How does a small protein grip a surface where charged side chains lie among nonpolar ones and exposed backbone? Covering nonpolar atoms is generally favorable, but polar groups stripped of water need new partners. An 85-residue minibinder faces this problem on an HTH domain-containing protein from Kutzneria.

The target sequence: MVTQSCPQRGNDMFDAAGLEILTRAECLVLLRTVPLGRIVFTDQAMPAVLPVNFSVWDGSLLIRTGAGSKLVAATRNAVVAFEVDDIDPDTGKGWSVVVVGRSGVVDHPAELAEAEQTAPQTWVGGRDRLIRIAIGSISGRRISEVLPG

The starting binder: SKEDEIERKAREAAETIKSLREFLRFVRSLALEVLMLFDDYSLNVHLKREGGKLTHRLTVRLSKNVRFILSIDEDDEVTLKIFKN

The two are predicted to dock like this:
């Protein structure tokens, strides 16, 4: 395998593995195109990953979870990661986006009422909570080729 | 207009999309195009259960005056609703 320098504006177009680096604007748009992602958090000093429904609201991600879940406790004023992707299994083309930011429970009445307008829907009645993840840092990659060039 | 072009694409998509895979491919393509053409827009996909069926619902607002909702349910039935002021 031969590595060569990119003739473009520095190396912010492609990473070391040759994947196209997405702009912040592209990442933010792509986040809105799928309803599921993975929250990465710390639970009792151990890494944990859960698939969750989410939506984008006011510079943040909104996640719905059960009121008594460990996710509520683990995400109160914590730094978490959130990963979203969509890769076509037939072509191998797609993208991935990672957000890192501070999380917290949405529980102020006025904020909760506003957030509920965009929040993900749940199937079952019962008490649940909304968790907000601020979009602090965001990065992404595009997989645009199937064959080695 | 650029709103008219996007609306035309949505109407064509409603006629041609036959699967969730095609729906998501359209959403991805549309989202990137809207990013390029509009400064003030919103676009979101949500999962919703409607009438016992799990539904993917794309909601797009292109301006204060133009909004549409394109959906596909688990039986691959596609619906489009367009709202103009």
């Amino acid at each position: 395998m031969v590595t060569q320098s990119c003739p473009q504006r520095g190396n912010d177009m492609f990473d070391a593995a040759g994947l196209e680096i997405l702009t912040r604007a592209e990442c933010l748009v792509l986040l809105r195109t799928v309803p599921l992602g993975r929250i990465v958090f710390t639970d009792q000093a151990m890494p944990a990953v859960l698939p969750v429904n989410f939506s984008v609201w006011d510079g943040s991600l909104l996640i719905r979870t059960g009121a008594g879940s460990k996710l509520v406790a683990a995400t109160r004023n914590a730094v978490v990661a959130f990963e979203v992707d969509d890769i076509d299994p037939d072509t191998g083309k797609g993208w991935s986006v990672v957000v890192v930011g501070r999380s917290g429970v949405v529980d102020h009445p006025a904020e909760l009422a506003e957030a509920e307008q965009t929040a993900p829907q749940t199937w079952v009645g019962g008490r649940d909570r909304l968790i907000r993840i601020a979009i602090g840092s965001i990065s992404g990659r595009r997989i645009s080729e199937v064959l080695p060039g | 207009s650029k709103e008219d072009e996007i609306e035309r694409k949505a109407r064509e998509a409603a006629e041609t999309i036959k699967s969730l895979r095609e729906f998501l491919r359209f959403v991805r393509s549309l989202a990137l195009e809207v990013l390029m053409l509009f400064d003030d827009y919103s676009l979101n996909v949500h999962l919703k259960r409607e009438g016992g069926k799990l539904t993917h619902r794309l909601t797009v607002r292109l301006s204060k005056n133009v909004r549409f909702i394109l959906s596909i349910d688990e039986d691959d039935e596609v619906t489009l609703k367009i709202f103009k002021n």

Every structure and binding change described here is a computer prediction, not an experimental observation.

What happens on changing Arg28 to Lys in the binder's second helix? Predicted binding is weaker. The positive charge is preserved, but neither design can be placed reliably on the target, so contacts offer no explanation. The starting design remains the current lead.

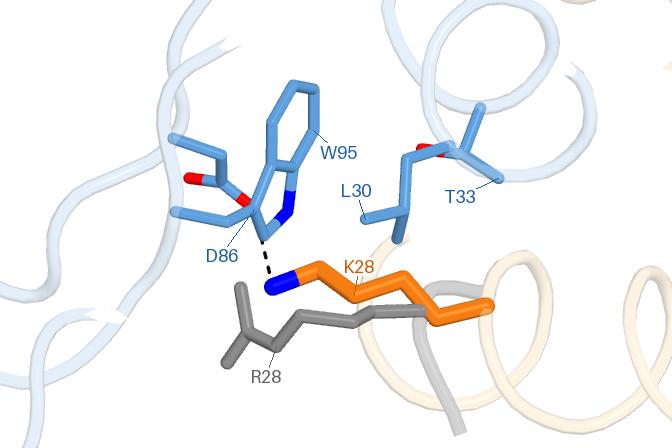
Arg28 to Lys, with the old side chain gray, the new one orange, and target Leu30, Thr33, Asp86 and Trp95 blue. Each close-up shows one of several predicted models, with close polar atoms joined by dashes; some don't hold up in repeat predictions, and the text doesn't count them.

How does Leu24 to Lys, in the same helix, fare? This mutant has stronger predicted binding and becomes the current lead. The binder now has a defined placement, with Lys24 just reaching target Asp86. Attraction between their opposite charges may help orient it.

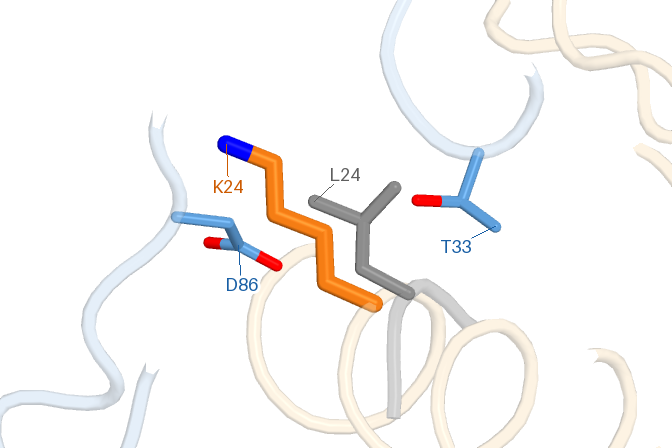
Leu24 to Lys, with target Thr33 and Asp86.

What follows from Leu43 to Asp in the binder's first strand? Predicted binding is far weaker, so leucine stays. Leu43 rests against target Arg32, whereas the mutant has no reliable placement. Although aspartate could pair with arginine, nonpolar packing seems to suit this position better.

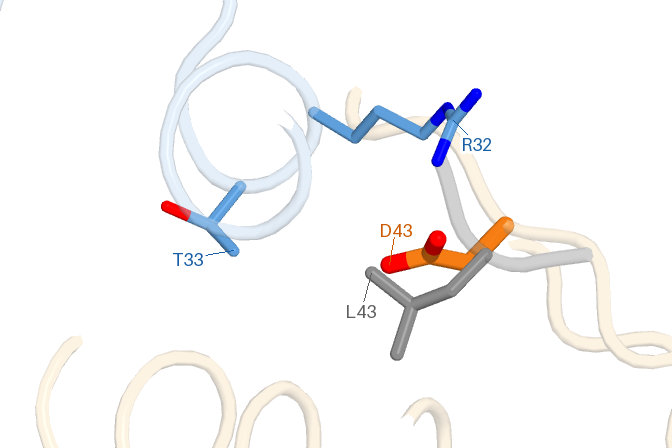
Leu43 to Asp, with target Arg32 and Thr33.

What if Ala31 to Arg in the helix joins Leu43 to Trp and Val45 to Ser in the strand? The combination makes predicted binding much weaker and is dropped. In the current lead, Ala31 grazes target Val29 and Thr33, and Leu43 meets target Arg32. Val45 forms a backbone-to-backbone hydrogen bond with that arginine and lies against target Thr33 and Pro35. The mutant's placement is uncertain. Crowding or lost packing could be responsible, but no mutation is isolated.

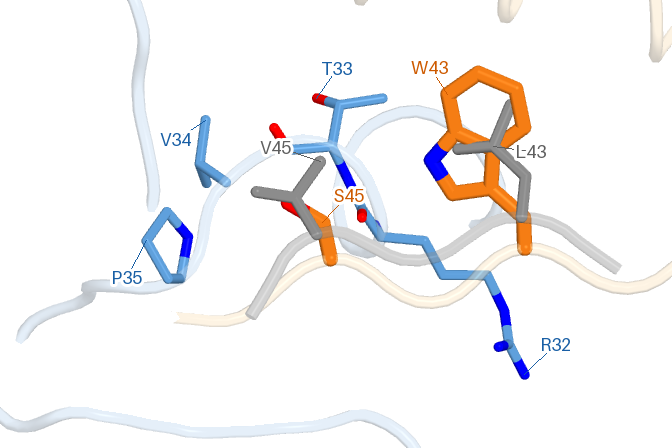
Val45 to Ser and Leu43 to Trp, overlaid on the earlier design's pose, with target Arg32 through Pro35.

What does Ser42 to Asp do in the strand? It gives stronger predicted binding and is kept. Serine has no lasting target contact, while aspartate forms a salt bridge with target Arg32. Binder Leu43 also gains a backbone hydrogen bond to that arginine. The charge appears better placed here than at position 43.

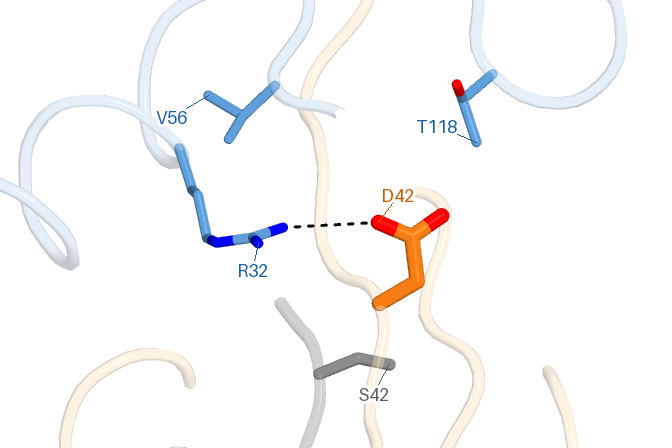
Ser42 to Asp, with target Arg32, Val56 and Thr118.

How do the helix mutations Arg28 to Val and Leu35 to Ala fare together? Predicted binding is far stronger, and both carry forward. Position 28 trades a salt bridge with target Asp86 for packing against target Thr33, while position 35 goes from pressing on target Val29 to brushing it. Compact side chains may let the helix seat better, though the credit cannot be divided.

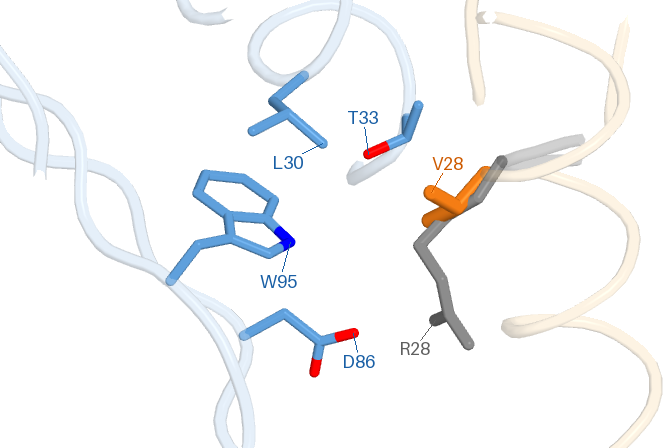
Arg28 to Val, with target Leu30, Thr33, Asp86 and Trp95.

What comes of Lys24 to Met? The result is weaker predicted binding, so lysine stays. In the current lead it forms a salt bridge with target Asp86. Methionine, similarly long but uncharged, lies against target Val34 instead, which apparently does not compensate. Binder Arg49 also loses its packing against target Trp123.

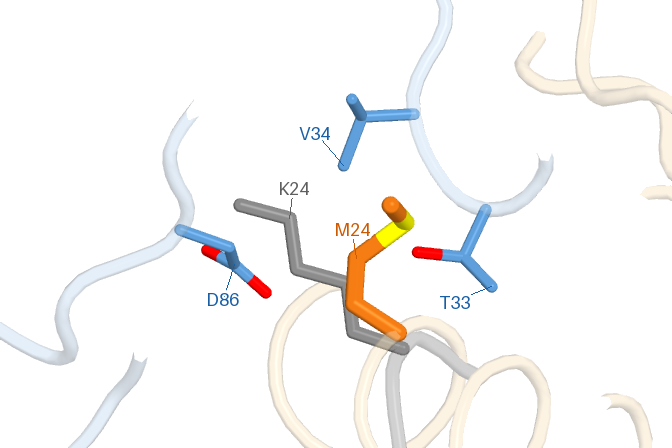
Lys24 to Met, with target Thr33, Val34 and Asp86.

And Arg21 to Ser, about a helical turn away? Predicted binding is essentially unchanged, and the current lead stands. Arginine's salt bridges with target Asp88 and Asp90 vanish, serine finds no steady partner, and binder Arg49 leaves target Trp123. These contacts seem to add little, perhaps because water serves the charges almost as well.

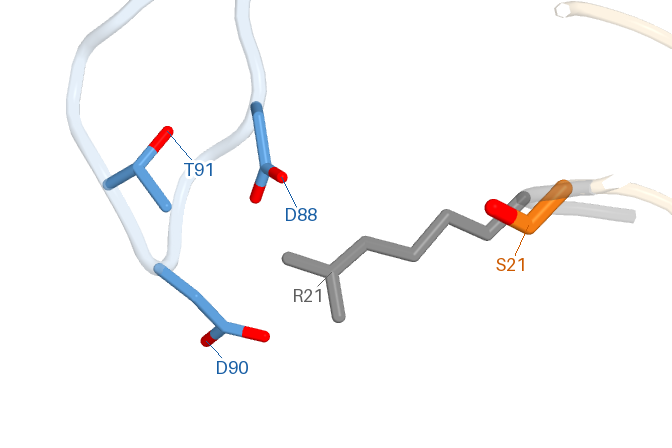
Arg21 to Ser, with target Asp88, Asp90 and Thr91.

What happens with Asn44 to Ile plus Val45 to Phe in the strand? Far weaker predicted binding rules the pair out. Asn44 lies against target Ser55 and hydrogen-bonds to the backbone of target Val56, whereas isoleucine meets target Thr118. Phe45 covers target Thr33, Val34 and Pro35, as valine does. Gains elsewhere, including a hydrogen bond from binder His46 to the backbone of target Ala119, do not rescue the mutant.

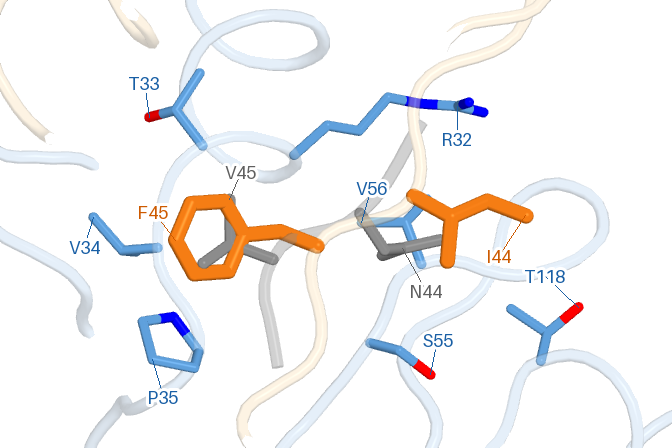
Asn44 to Ile and Val45 to Phe, with target Arg32 through Pro35, Ser55, Val56 and Thr118.

What does Asn44 to Ile do alone? Predicted binding is weaker, and asparagine is retained. Isoleucine again moves to target Thr118, and its inability to make asparagine's hydrogen bond is a likely cost, although several other contacts shift too. The steeper drop for the preceding pair suggests that Phe45 adds a penalty, perhaps through its bulk.

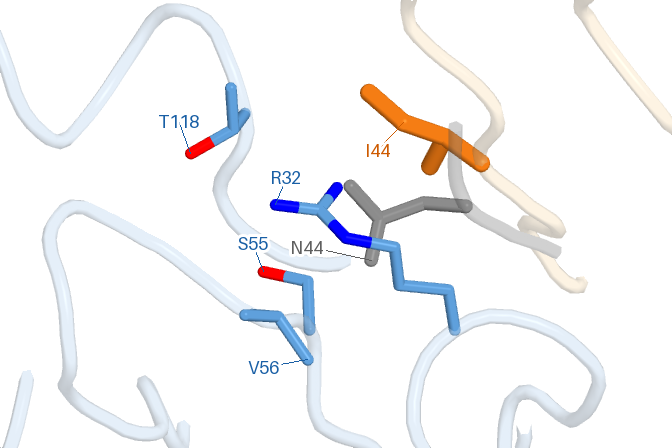
Asn44 to Ile, with target Ser55, Val56 and Thr118.

How about Arg21 to Asn with Val27 to Phe in the helix? This mutant's predicted binding is much weaker, and it is set aside. The current lead pairs Arg21 with target Asp88 and Asp90 and seats Val27 on target Thr33, but the mutant cannot be positioned with confidence. Since position 21 tolerates serine, crowding by the ring at 27 is the likelier cause.

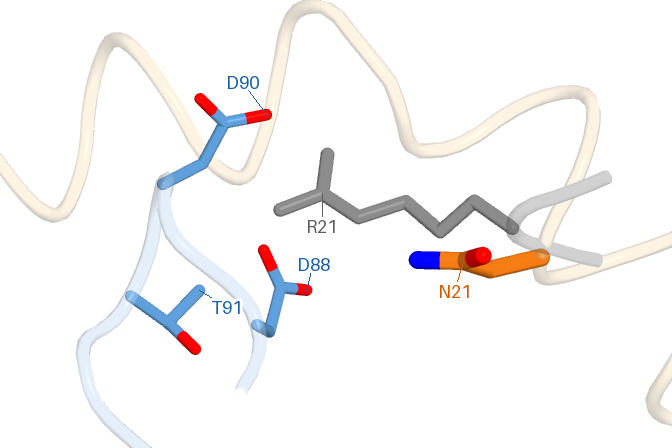
Arg21 to Asn, overlaid on the earlier design's pose, with target Asp88, Asp90 and Thr91.

What if Asn44 to Ile comes with His46 to Val, also in the strand? Predicted binding becomes far weaker, so neither is kept. The hydrogen bond to target Val56 is lost again. Histidine lightly touches target Pro35, Ser55 and Thr118 through Pro120, while valine grazes only Pro35, and binder Leu43 stops packing against target Arg32. Despite new contacts elsewhere, losing histidine appears to compound the cost of Ile44.

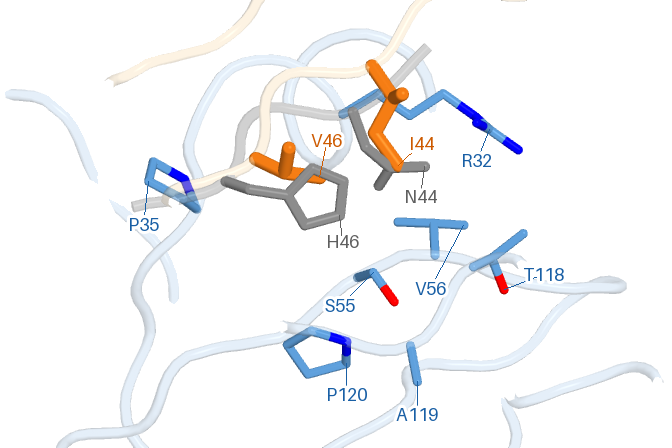
Asn44 to Ile and His46 to Val, with target Pro35, Ser55, Val56 and Thr118 through Pro120.

Where do Leu43 to Ser and Asn44 to Gly leave the design? With weaker predicted binding, so the current lead holds. Ser43 keeps the backbone hydrogen bond to target Arg32 but loses leucine's packing. Gly44 merely brushes that arginine, giving up target Ser55 and Val56. The side chains evidently contribute beyond the backbone, though their shares are unresolved.

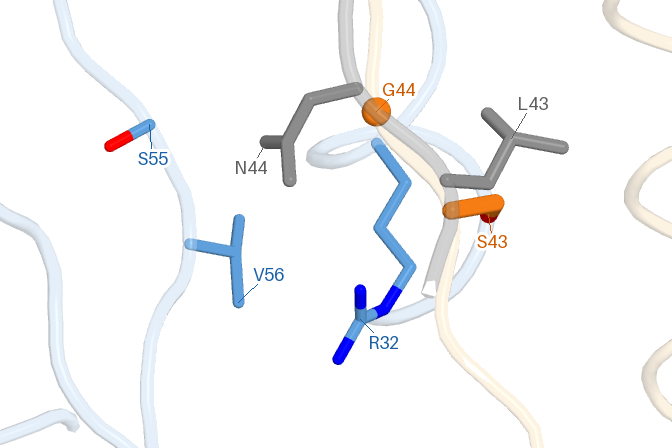
Leu43 to Ser and Asn44 to Gly, with target Arg32, Ser55 and Val56.

What results from Leu32 to Ala in the helix, Tyr41 to Phe in a loop and Lys48 to Val in the strand? Predicted binding is stronger, and all three enter the current lead. Packing fades to a light touch between position 32 and target Val29, and between position 48 and target Gln121. Phe41 lies against target Arg32, as tyrosine does. Binder His46 gains a hydrogen bond to target Ser55, which may outweigh lost packing against target Leu36 and Trp123. No single mutation can be credited.

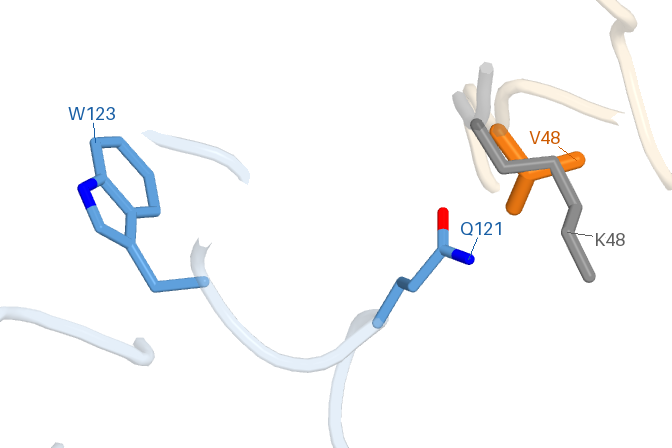
Lys48 to Val, with target Gln121 and Trp123.

What is the effect of Leu47 to Thr in the strand? It makes predicted binding weaker and is not adopted. Both residues rest on target Pro35, but in the mutant binder Val45 loses its packing there. The shorter, more polar threonine may disturb the nonpolar cover over the proline ring.

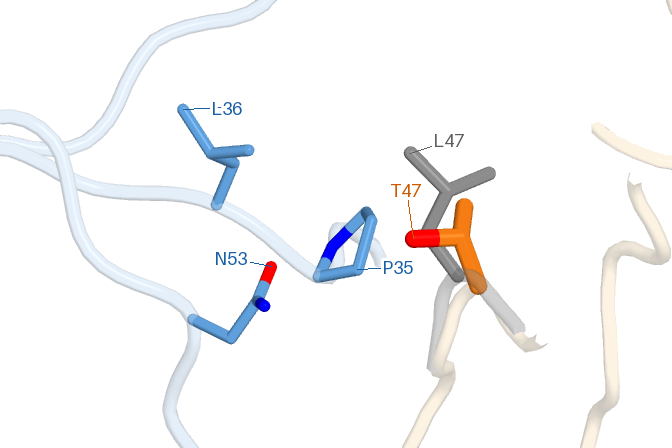
Leu47 to Thr, with target Pro35, Leu36 and Asn53.

How does Arg21 to Asn fare by itself? Predicted binding stays about the same, and arginine remains. The current lead's salt bridge to target Asp88 disappears without a steady replacement. Although the background now differs, this points further toward Phe27 as the burden in the earlier pair.

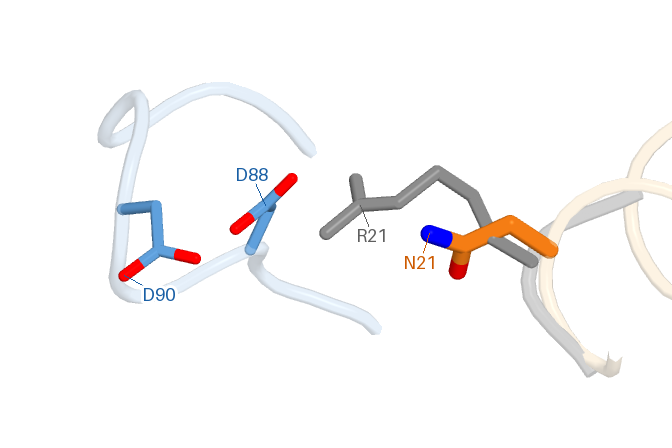
Arg21 to Asn, with target Asp88 and Asp90.

What about Arg21 to Met? There is no appreciable change in predicted binding, and the current lead is retained. Methionine also gives up target Asp88 and finds no lasting partner, so this position seems to tolerate polar and nonpolar side chains alike.

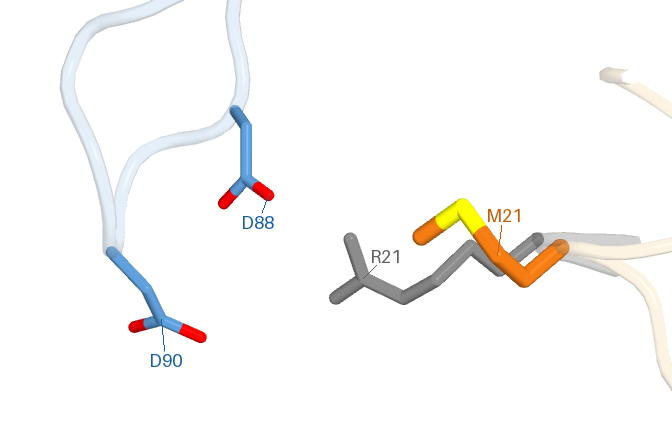
Arg21 to Met, with target Asp88 and Asp90.

The best design overall carries Leu24 to Lys, Arg28 to Val, Leu32 to Ala, Leu35 to Ala, Tyr41 to Phe, Ser42 to Asp and Lys48 to Val. Its predicted binding is far stronger than the starting design's, and its interface is modelled with confidence.

Its sequence: SKEDEIERKAREAAETIKSLREFKRFVVSLAAEVAMLFDDFDLNVHLVREGGKLTHRLTVRLSKNVRFILSIDEDDEVTLKIFKN

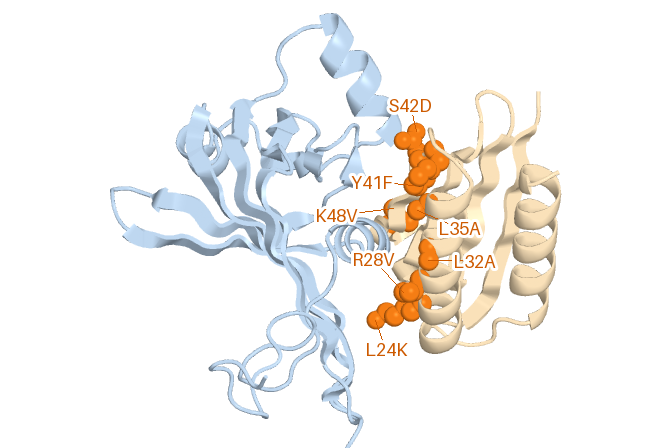
The whole final complex, with the target pale blue, the binder pale orange and side chains that differ from the start as orange spheres.

The predictions favor a binder strand that hydrogen-bonds to the backbone of target Arg32 through Val45. Around that arginine they favor a ring at binder position 41, leucine at 43 and aspartate at 42, although the aspartate's salt bridge is not among the final design's main contacts. Binder Val45 and Leu47 give nonpolar cover to target Pro35, while polar Asn44 and His46 supply hydrogen bonds to target Val56 and Ser55.

On the binder's helix, they favor a positive charge at 24 facing target Asp86, and compact valines at 27 and 28 against target Thr33. Alanines at 32 and 35 appear helpful or at least tolerated, but are tested only in combinations, and position 21 is permissive. The changes to avoid are an acid at 43, loss of the amide at 44, threonine at 47 and, on less direct evidence, valine at 46 or bulky rings at 27 and 45.